# Mutating a nanobody against bacterial ClpS

A histidine at the end of a helix marks the edge of this site on ClpS, the ATP-dependent Clp protease adapter protein of bacteria. Beside it lie methionines and valines, bordered by a loop rich in aspartate and asparagine. The binder is a 122-residue nanobody (VHH). All structures and binding effects described here are computed, and none is measured.

Target: MSTEVLEKRSTSTVRKPAPRYRVLLHNDDFNTMEYVVQTLMKAVAGMTQPQAVNIMMEAHTNGVALVITCALEPAEFYCETLKNHGLSSTIEPDE

Starting nanobody: QVQLVESGGGVVQAGGSLRLSCAASGSTSDIYEMAWYRQAPGNVRRLVAAILTVGGIPNYEDSVRGRFTISRDNAENTVSLQMNSLKPEDTAIYYCNVKSSPGFSPNTTDSWGQGTQVTVSS

Here is the predicted structure of the unmutated complex.
Amino acid sequence: MSTEVLEKRSTSTVRKPAPRYRVLLHNDDFNTMEYVVQTLMKAVAGMTQPQAVNIMMEAHTNGVALVITCALEPAEFYCETLKNHGLSSTIEPDE
Amino acid sequence: QVQLVESGGGVVQAGGSLRLSCAASGSTSDIYEMAWYRQAPGNVRRLVAAILTVGGIPNYEDSVRGRFTISRDNAENTVSLQMNSLKPEDTAIYYCNVKSSPGFSPNTTDSWGQGTQVTVSS
Repeated sequence: MSTEVLEKRSTSTVRKPAPRYRVLLHNDDFNTMEYVVQTLMKAVAGMTQPQAVNIMMEAHTNGVALVITCALEPAEFYCETLKNHGLSSTIEPDE
Repeated sequence: QVQLVESGGGVVQAGGSLRLSCAASGSTSDIYEMAWYRQAPGNVRRLVAAILTVGGIPNYEDSVRGRFTISRDNAENTVSLQMNSLKPEDTAIYYCNVKSSPGFSPNTTDSWGQGTQVTVSS
């Protein structure tokens, strides 16, 4: 019975990718574009202003945008952080 | 409602320069993009250059890249188009445009100026 935890501890040669999750931003009609950009930059370490503007504009245009892809626990943290700042965010498995 | 006042058009020799200016007034707080479009006789109105209010990121039609520079002043809600190395094919009516949206929703509203003629003689 092999698990992800066991594989991490054993440094096994089995190359199973860790499960990845997409953190999504959904548009809304009450948070300003400036606020969304600034919030993304605060919430996601290393995110540049051009990256944040692109994410915001994608959500504006298409209703939803990918913020970041990462492991489940960080994805849940990012999603909750964005929601705590008044933004609409969800996570989904990366396929 | 947004009102737009354009200025700076005119007649210039090929190779010359003009600077267009457009001042926005009224309900300006939801403006997220300011742009210049142009329409030559017998053609549709086409984008020349646009600039986002957040981040100041410009984009340009390929035929004007390197010759035209769009810029804006947030404090004055003014957008300008510096047009250098003008060619006869740049002759058109130039229109100021702003896009507004509540929040960052897809409900975009366009506002247009009346246009200013640019004529480039050879």

Numbering is sequential along each chain, with no antibody scheme applied. Mutations are always in the nanobody, and each design is built on and compared with the best so far, the working design.

## Design 1: P102R/F104Y

In CDR3, P102 rests against the target's D29. F104 sits among target residues L25 through D28, M33, V36, M56, A59 and H60, with backbone hydrogen bonds to D28, N31 and H60.

Predicted binding improves, and P102R/F104Y becomes the working design. Y104 fills the same pocket and adds a hydrogen bond to the target's H26 backbone, though the N31 and H60 bonds go. R102 only brushes D28 and D29, but its positive charge may suit that acidic loop. This pair alone cannot say which mutation matters.

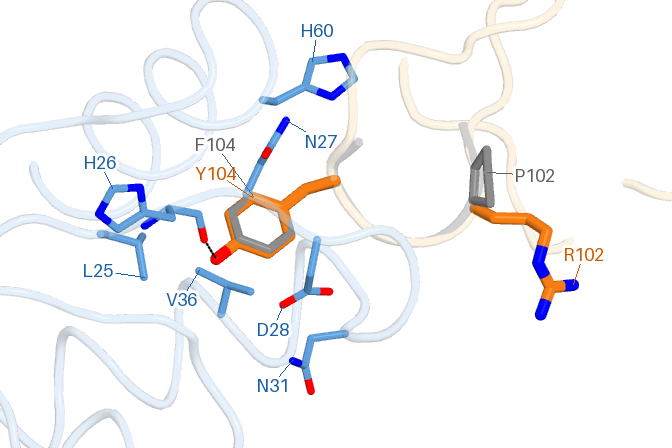
F104Y and P102R near target residues H26, D28 and H60, with old side chains in gray, new ones in orange and the target in blue. Each close-up shows one of several predicted models, with close polar atoms joined by dashes; a bond that most other predictions lack is treated as absent in the text.

## Design 2: G55S/Y104H

G55 in CDR2 grazes the target's Q49, while Y104 occupies the pocket.

The change seems to hurt predicted binding badly, and no reliable complex emerges. Histidine is smaller and more polar than tyrosine and may suit the greasy pocket wall poorly, though S55 could also be responsible.

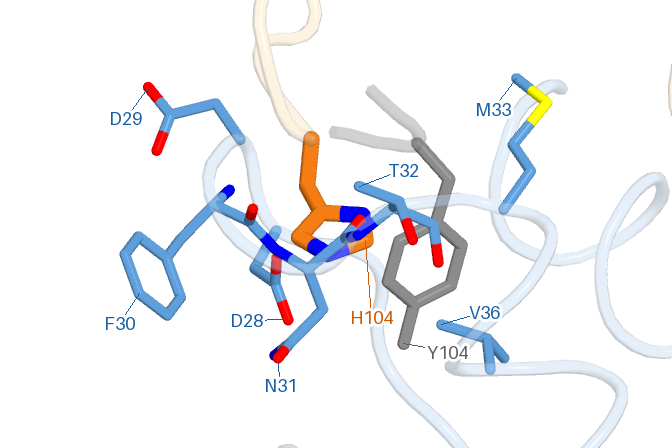
Y104H overlaid on the working design's pose, near target residues D28, N31, M33 and V36.

## Design 3: V54F/Y104F

V54 in CDR2 lies against the target's M33, E34 and V37. Y104 supplies the bond to the H26 backbone.

The pair is predicted to bind less well than the working design. F104 stays in the pocket without that bond. F54 trades V37 for M56, and the nanobody's L52 and I57 come away from the target's M57 and V53. The larger ring may be pushing CDR2 out of place.

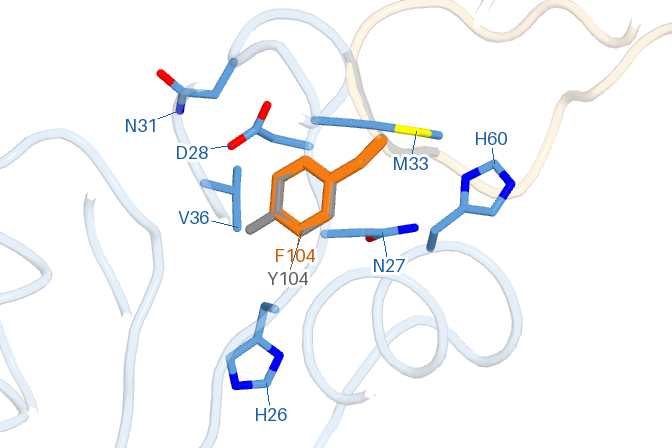
Y104F among target residues H26, D28, M33 and V36.

## Design 4: Y32L/T108R

Y32 in CDR1 covers the target's M33, M57 and H60 and hydrogen-bonds to that histidine. T108 in CDR3 just reaches H60.

Computed binding drops sharply, with no dependable placement on the target. Leucine lacks both the ring and the hydroxyl, and arginine could crowd the histidine, so either may be at fault.

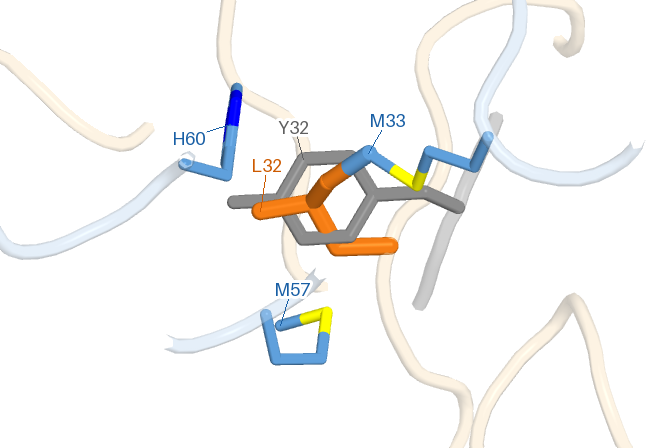
Y32L beside target residues M33, M57 and H60.

## Design 5: Y104L/S105D

Y104 fills the pocket. Its neighbor S105 touches the target's D29 and makes a backbone hydrogen bond to H60.

These mutations look very damaging to predicted binding, and the complex is left unresolved. Leucine is hydrophobic but may underfill the space, while D105 would bring a negative charge close to the target's own aspartates.

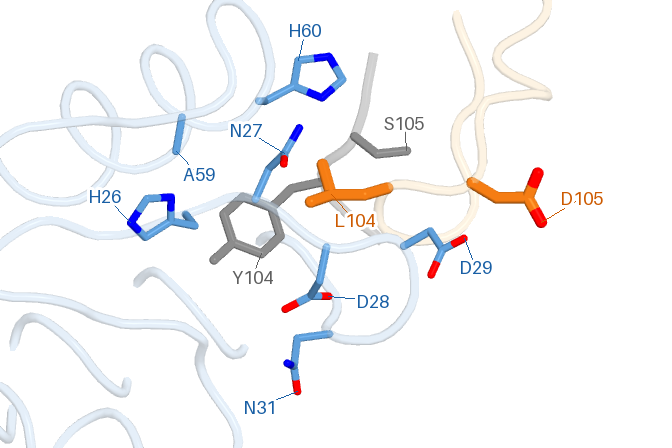
Y104L and S105D overlaid on the working design's pose, near target residues D28, D29 and H60.

## Design 6: Y32I/Y104P

Both tyrosines contact the target's M33 and H60, and Y104 also pairs its backbone with that of D28.

This design is expected to be far inferior to the working design, and its position on ClpS is uncertain. Both rings are gone, and proline has no backbone NH to donate, which plausibly compounds the loss.

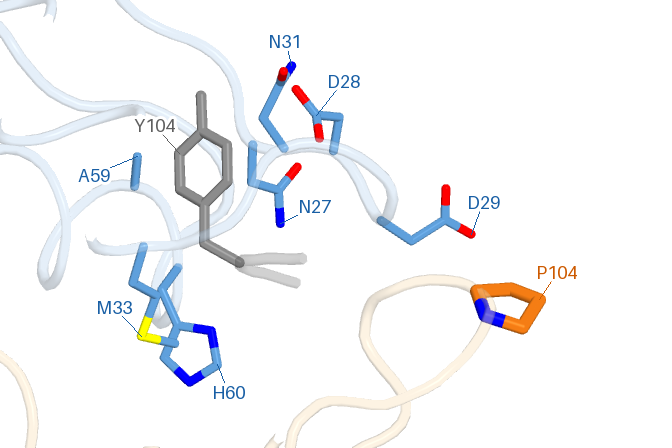
Y104P overlaid on the working design's pose, near target residues D28, N31, M33 and H60.

## Design 7: S101T/Y104K

S101 in CDR3 makes only glancing contact with the target's H60, while Y104 reaches in to L25, V36 and M56.

Predicted binding is greatly reduced, and no convincing pose appears. Burying lysine's charge among those hydrophobic side chains is probably costly, although T101 is not tested separately.

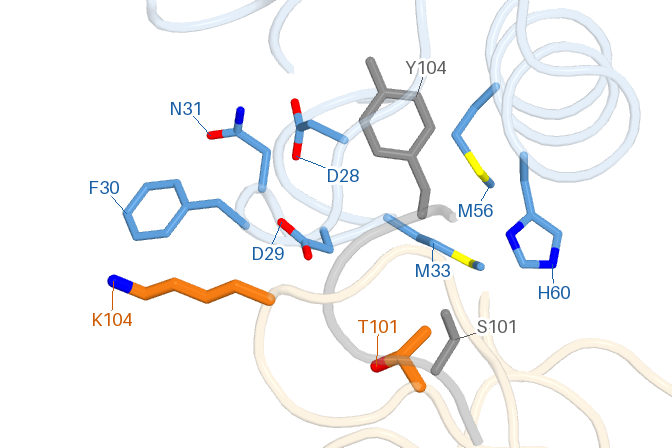
Y104K and S101T overlaid on the working design's pose, near target residues D28, M33, M56 and H60.

## Design 8: Y104F

This mutation removes only the hydroxyl that bonds to the target's H26 backbone.

It seems to do essentially nothing to predicted binding, and Y104 stays. F104 keeps the pocket contacts and regains a backbone bond with N31. The ring apparently matters more than the hydroxyl, which points to P102R for the gain in design 1 and V54F for the loss in design 3.

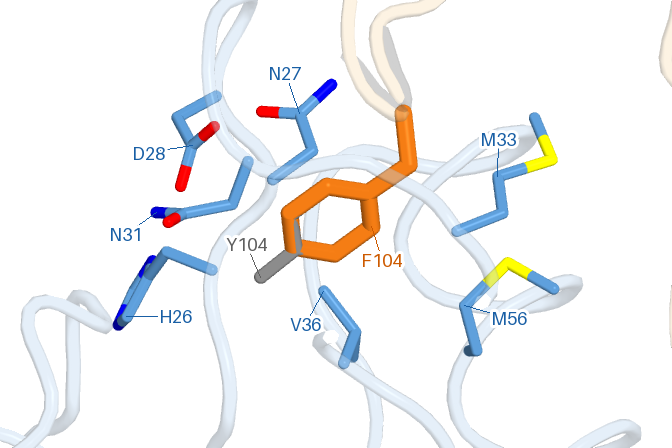
Y104F with target residues H26, D28, N31 and M56.

## Design 9: Y32F/V54I

Y32 hydrogen-bonds to the target's H60, and V54 fits against M33, E34 and V37.

The modelled binding falls far below that of the working design. F32 keeps its packing but loses the hydrogen bond, and I54 loses V37. New bonds from Y104 to the target's N31 and from T108 to H60 do not compensate. Both positions may need an exact fit, but the contacts hardly explain so large a drop.

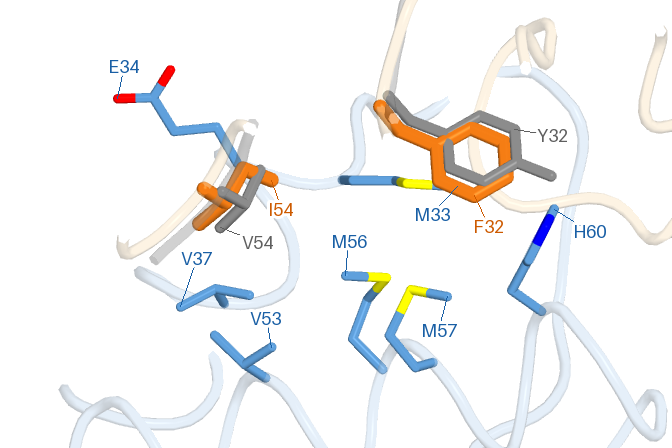
V54I and Y32F against target residues M33, E34, V37 and H60.

## Design 10: P106M

P106 in CDR3 skims the target's N27, H60 and T61.

Predicted binding goes up, so M106 joins the working design. The methionine lies along the target's T61, N62 and G63, and the nanobody's T108 gains a hydrogen bond to H60. A long, flexible side chain probably covers surface that proline cannot reach.

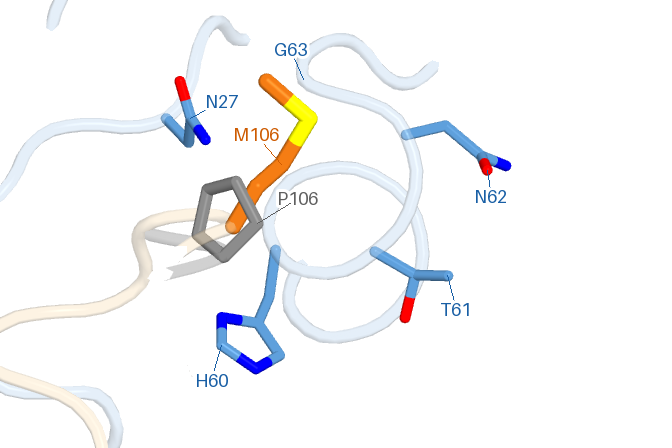
P106M beside target residues T61, N62 and G63.

## Design 11: L52Y/Y104H

L52 in CDR2 leans on the target's M57, and Y104 holds the pocket.

The change appears to do serious harm to predicted binding, leaving no trustworthy pose. Histidine at 104 has now fared this way with different partners, which makes it the likelier cause, though a bulky Y52 could contribute.

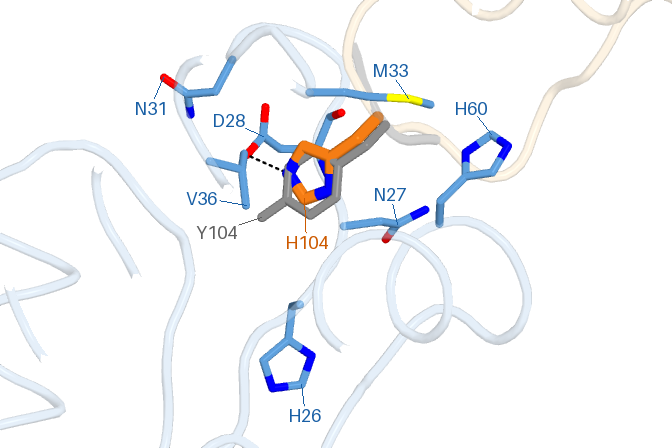
Y104H near target residues H26, D28, M33 and V36.

## Design 12: R102Y

In the current working design, R102 forms a salt bridge with the target's D29.

R102Y is predicted to make an inferior binder. Y102 still touches D29 but cannot pair with its charge, and M106 loses the target's N62. This single mutation supports the idea that the acidic loop favors a positive partner.

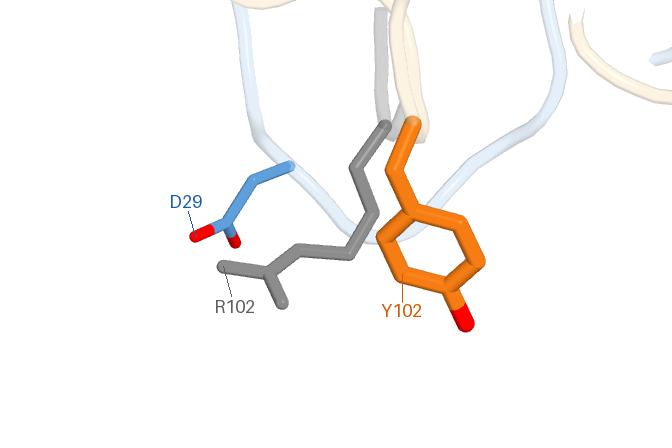
R102Y next to the target's D29.

## Design 13: Y32H/S101H

Y32 spans the target's M33, M57 and H60, while S101 sits at the fringe of M33 and H60.

Expected binding is much weaker, and the nanobody finds no well-defined placement. H32 may be too short to reproduce tyrosine's hydrogen bond, and H101 adds bulk nearby. Their effects cannot be separated.

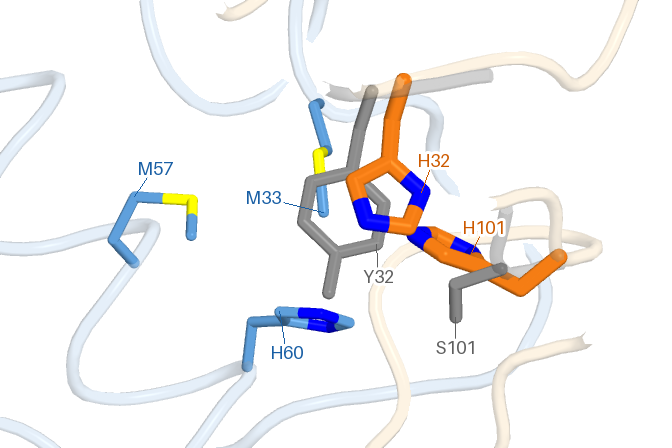
Y32H and S101H around target residues M33, M57 and H60.

## Design 14: S105G/M106P

S105 touches the target's D29 and makes backbone bonds to D28 and H60. M106 covers T61 through G63.

The pair seems to help predicted binding and becomes the working design. G105 keeps both backbone bonds, while the restored P106 makes only light contact. Y104 gives up packing against H60 but gains packing and a backbone bond with N31.

This sequence differs from design 1 only by S105G, so glycine earns the credit for the gain over that design. Its flexibility may let CDR3 settle more closely against the target's loop.

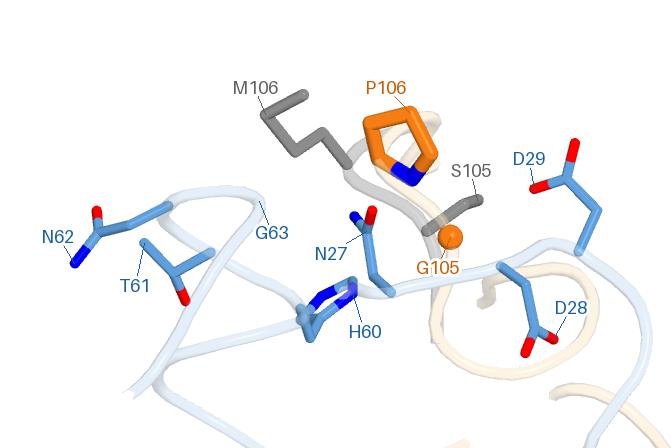
S105G and M106P near target residues D28, D29, H60 and T61.

## Design 15: G55S/G105L

G55 lies at the edge of the target's Q49, and G105 bonds through its backbone to D28 and H60.

The result is predicted to be far poorer than the working design, with no credible complex. Leucine may obstruct the close backbone approach at 105. However, G55S also appears in design 2 and could be harmful itself.

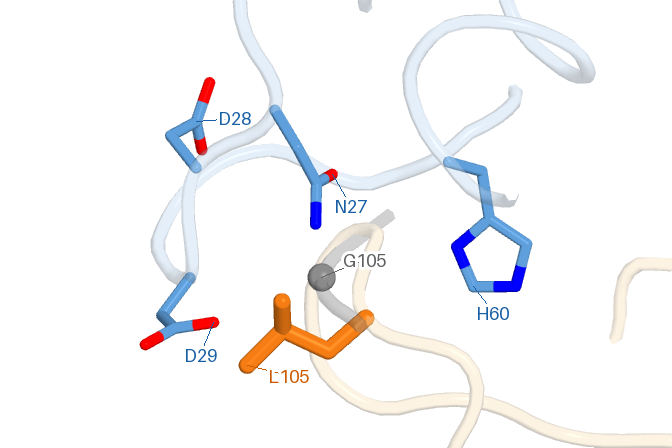
G105L among target residues N27, D28, D29 and H60.

## Design 16: Y104D/T108Q

Y104 fills the pocket and hydrogen-bonds to the backbone of the target's H26, D28 and N31. T108 only grazes H60.

Computed binding falls steeply, and the pose is undetermined. Aspartate would probably leave the hydrophobic space empty while placing a negative charge near D28. The effect of Q108 is unknown.

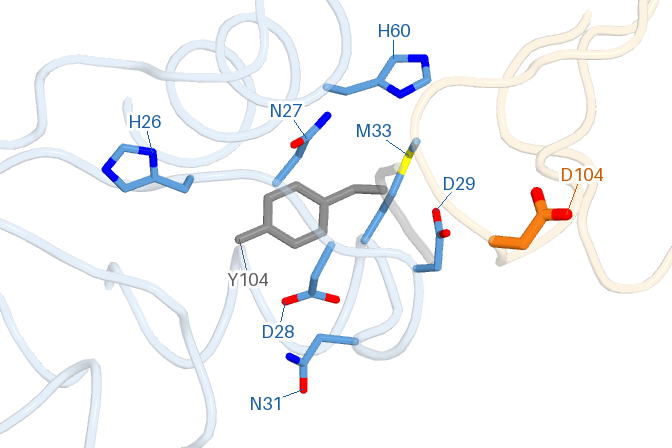
Y104D overlaid on the working design's pose, near target residues H26, D28, N31 and M33.

## Design 17: V54F/G105Q

V54 contacts the target's M33, E34 and V37, and G105 bridges D28 and H60.

The change looks strongly unfavorable for predicted binding. F54 reaches further, to the target's V53 and M56, but the nanobody's Y32 and L52 lose M57 and its I57 loses V53. Q105 lies against N27 through D29 yet drops the D28 backbone bond, while Y104 regains H60. As in design 3, added bulk seems to displace existing contacts.

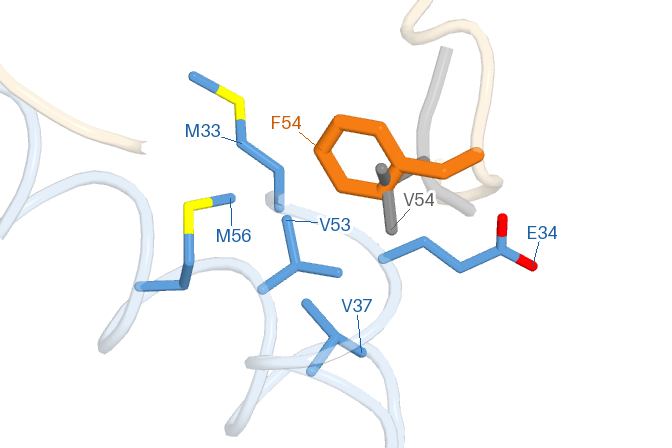
V54F against target residues M33, V37, V53 and M56.

## Design 18: Y104F

Y104, now with glycine beside it, still bonds to the target's H26 backbone.

Y104F is predicted to be on par with the working design, which keeps its tyrosine. F104 loses that bond but retains the pocket and the backbone pairing with D28 and N31, again suggesting that the hydroxyl is optional.

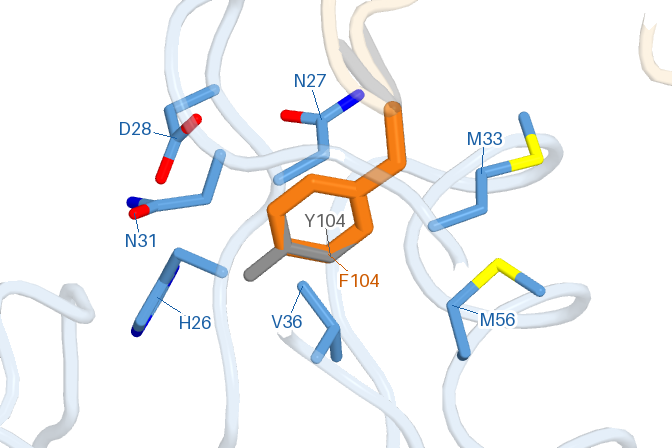
Y104F surrounded by target residues H26, D28, N31 and V36.

## What ClpS wants from a binder

The best overall is design 14, which carries P102R/F104Y/S105G. It has a confidently modelled interface and is predicted to bind far better than the starting nanobody.

Final nanobody: QVQLVESGGGVVQAGGSLRLSCAASGSTSDIYEMAWYRQAPGNVRRLVAAILTVGGIPNYEDSVRGRFTISRDNAENTVSLQMNSLKPEDTAIYYCNVKSSRGYGPNTTDSWGQGTQVTVSS

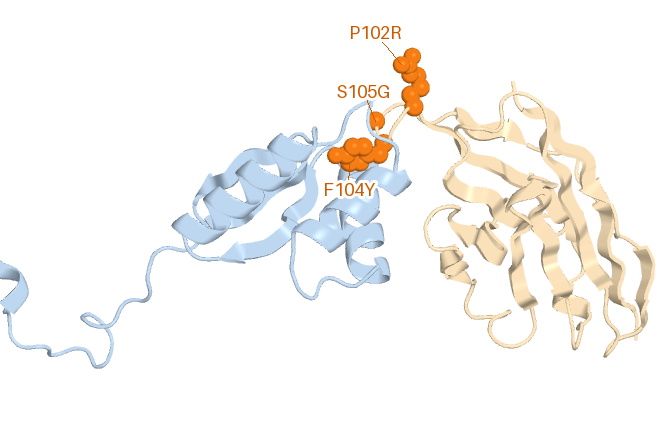
The whole final complex, with ClpS in pale blue, the nanobody in pale orange and side chains that differ from the start as orange spheres.

The predictions favor tyrosine or phenylalanine at nanobody position 104, filling the pocket lined by the target's L25, M33, V36 and M56 while its backbone pairs with D28 and N31. They favor glycine at 105, for backbone bonds to D28 and H60, and arginine at 102, near the acidic loop. Methionine at 106 gives a predicted gain alongside S105 but is untested with G105.

On the target's helices, the models favor keeping the nanobody's Y32 against M33, M57 and H60, with its hydrogen bond to the histidine. They also favor the compact hydrophobic side chains of V54, L52 and I57 in CDR2.

The predictions argue against extra bulk at 54, large or acidic side chains at 105, replacing Y32, and histidine, leucine, proline or a charge at 104. Most of those warnings come from paired mutations, so they are less certain for any single position.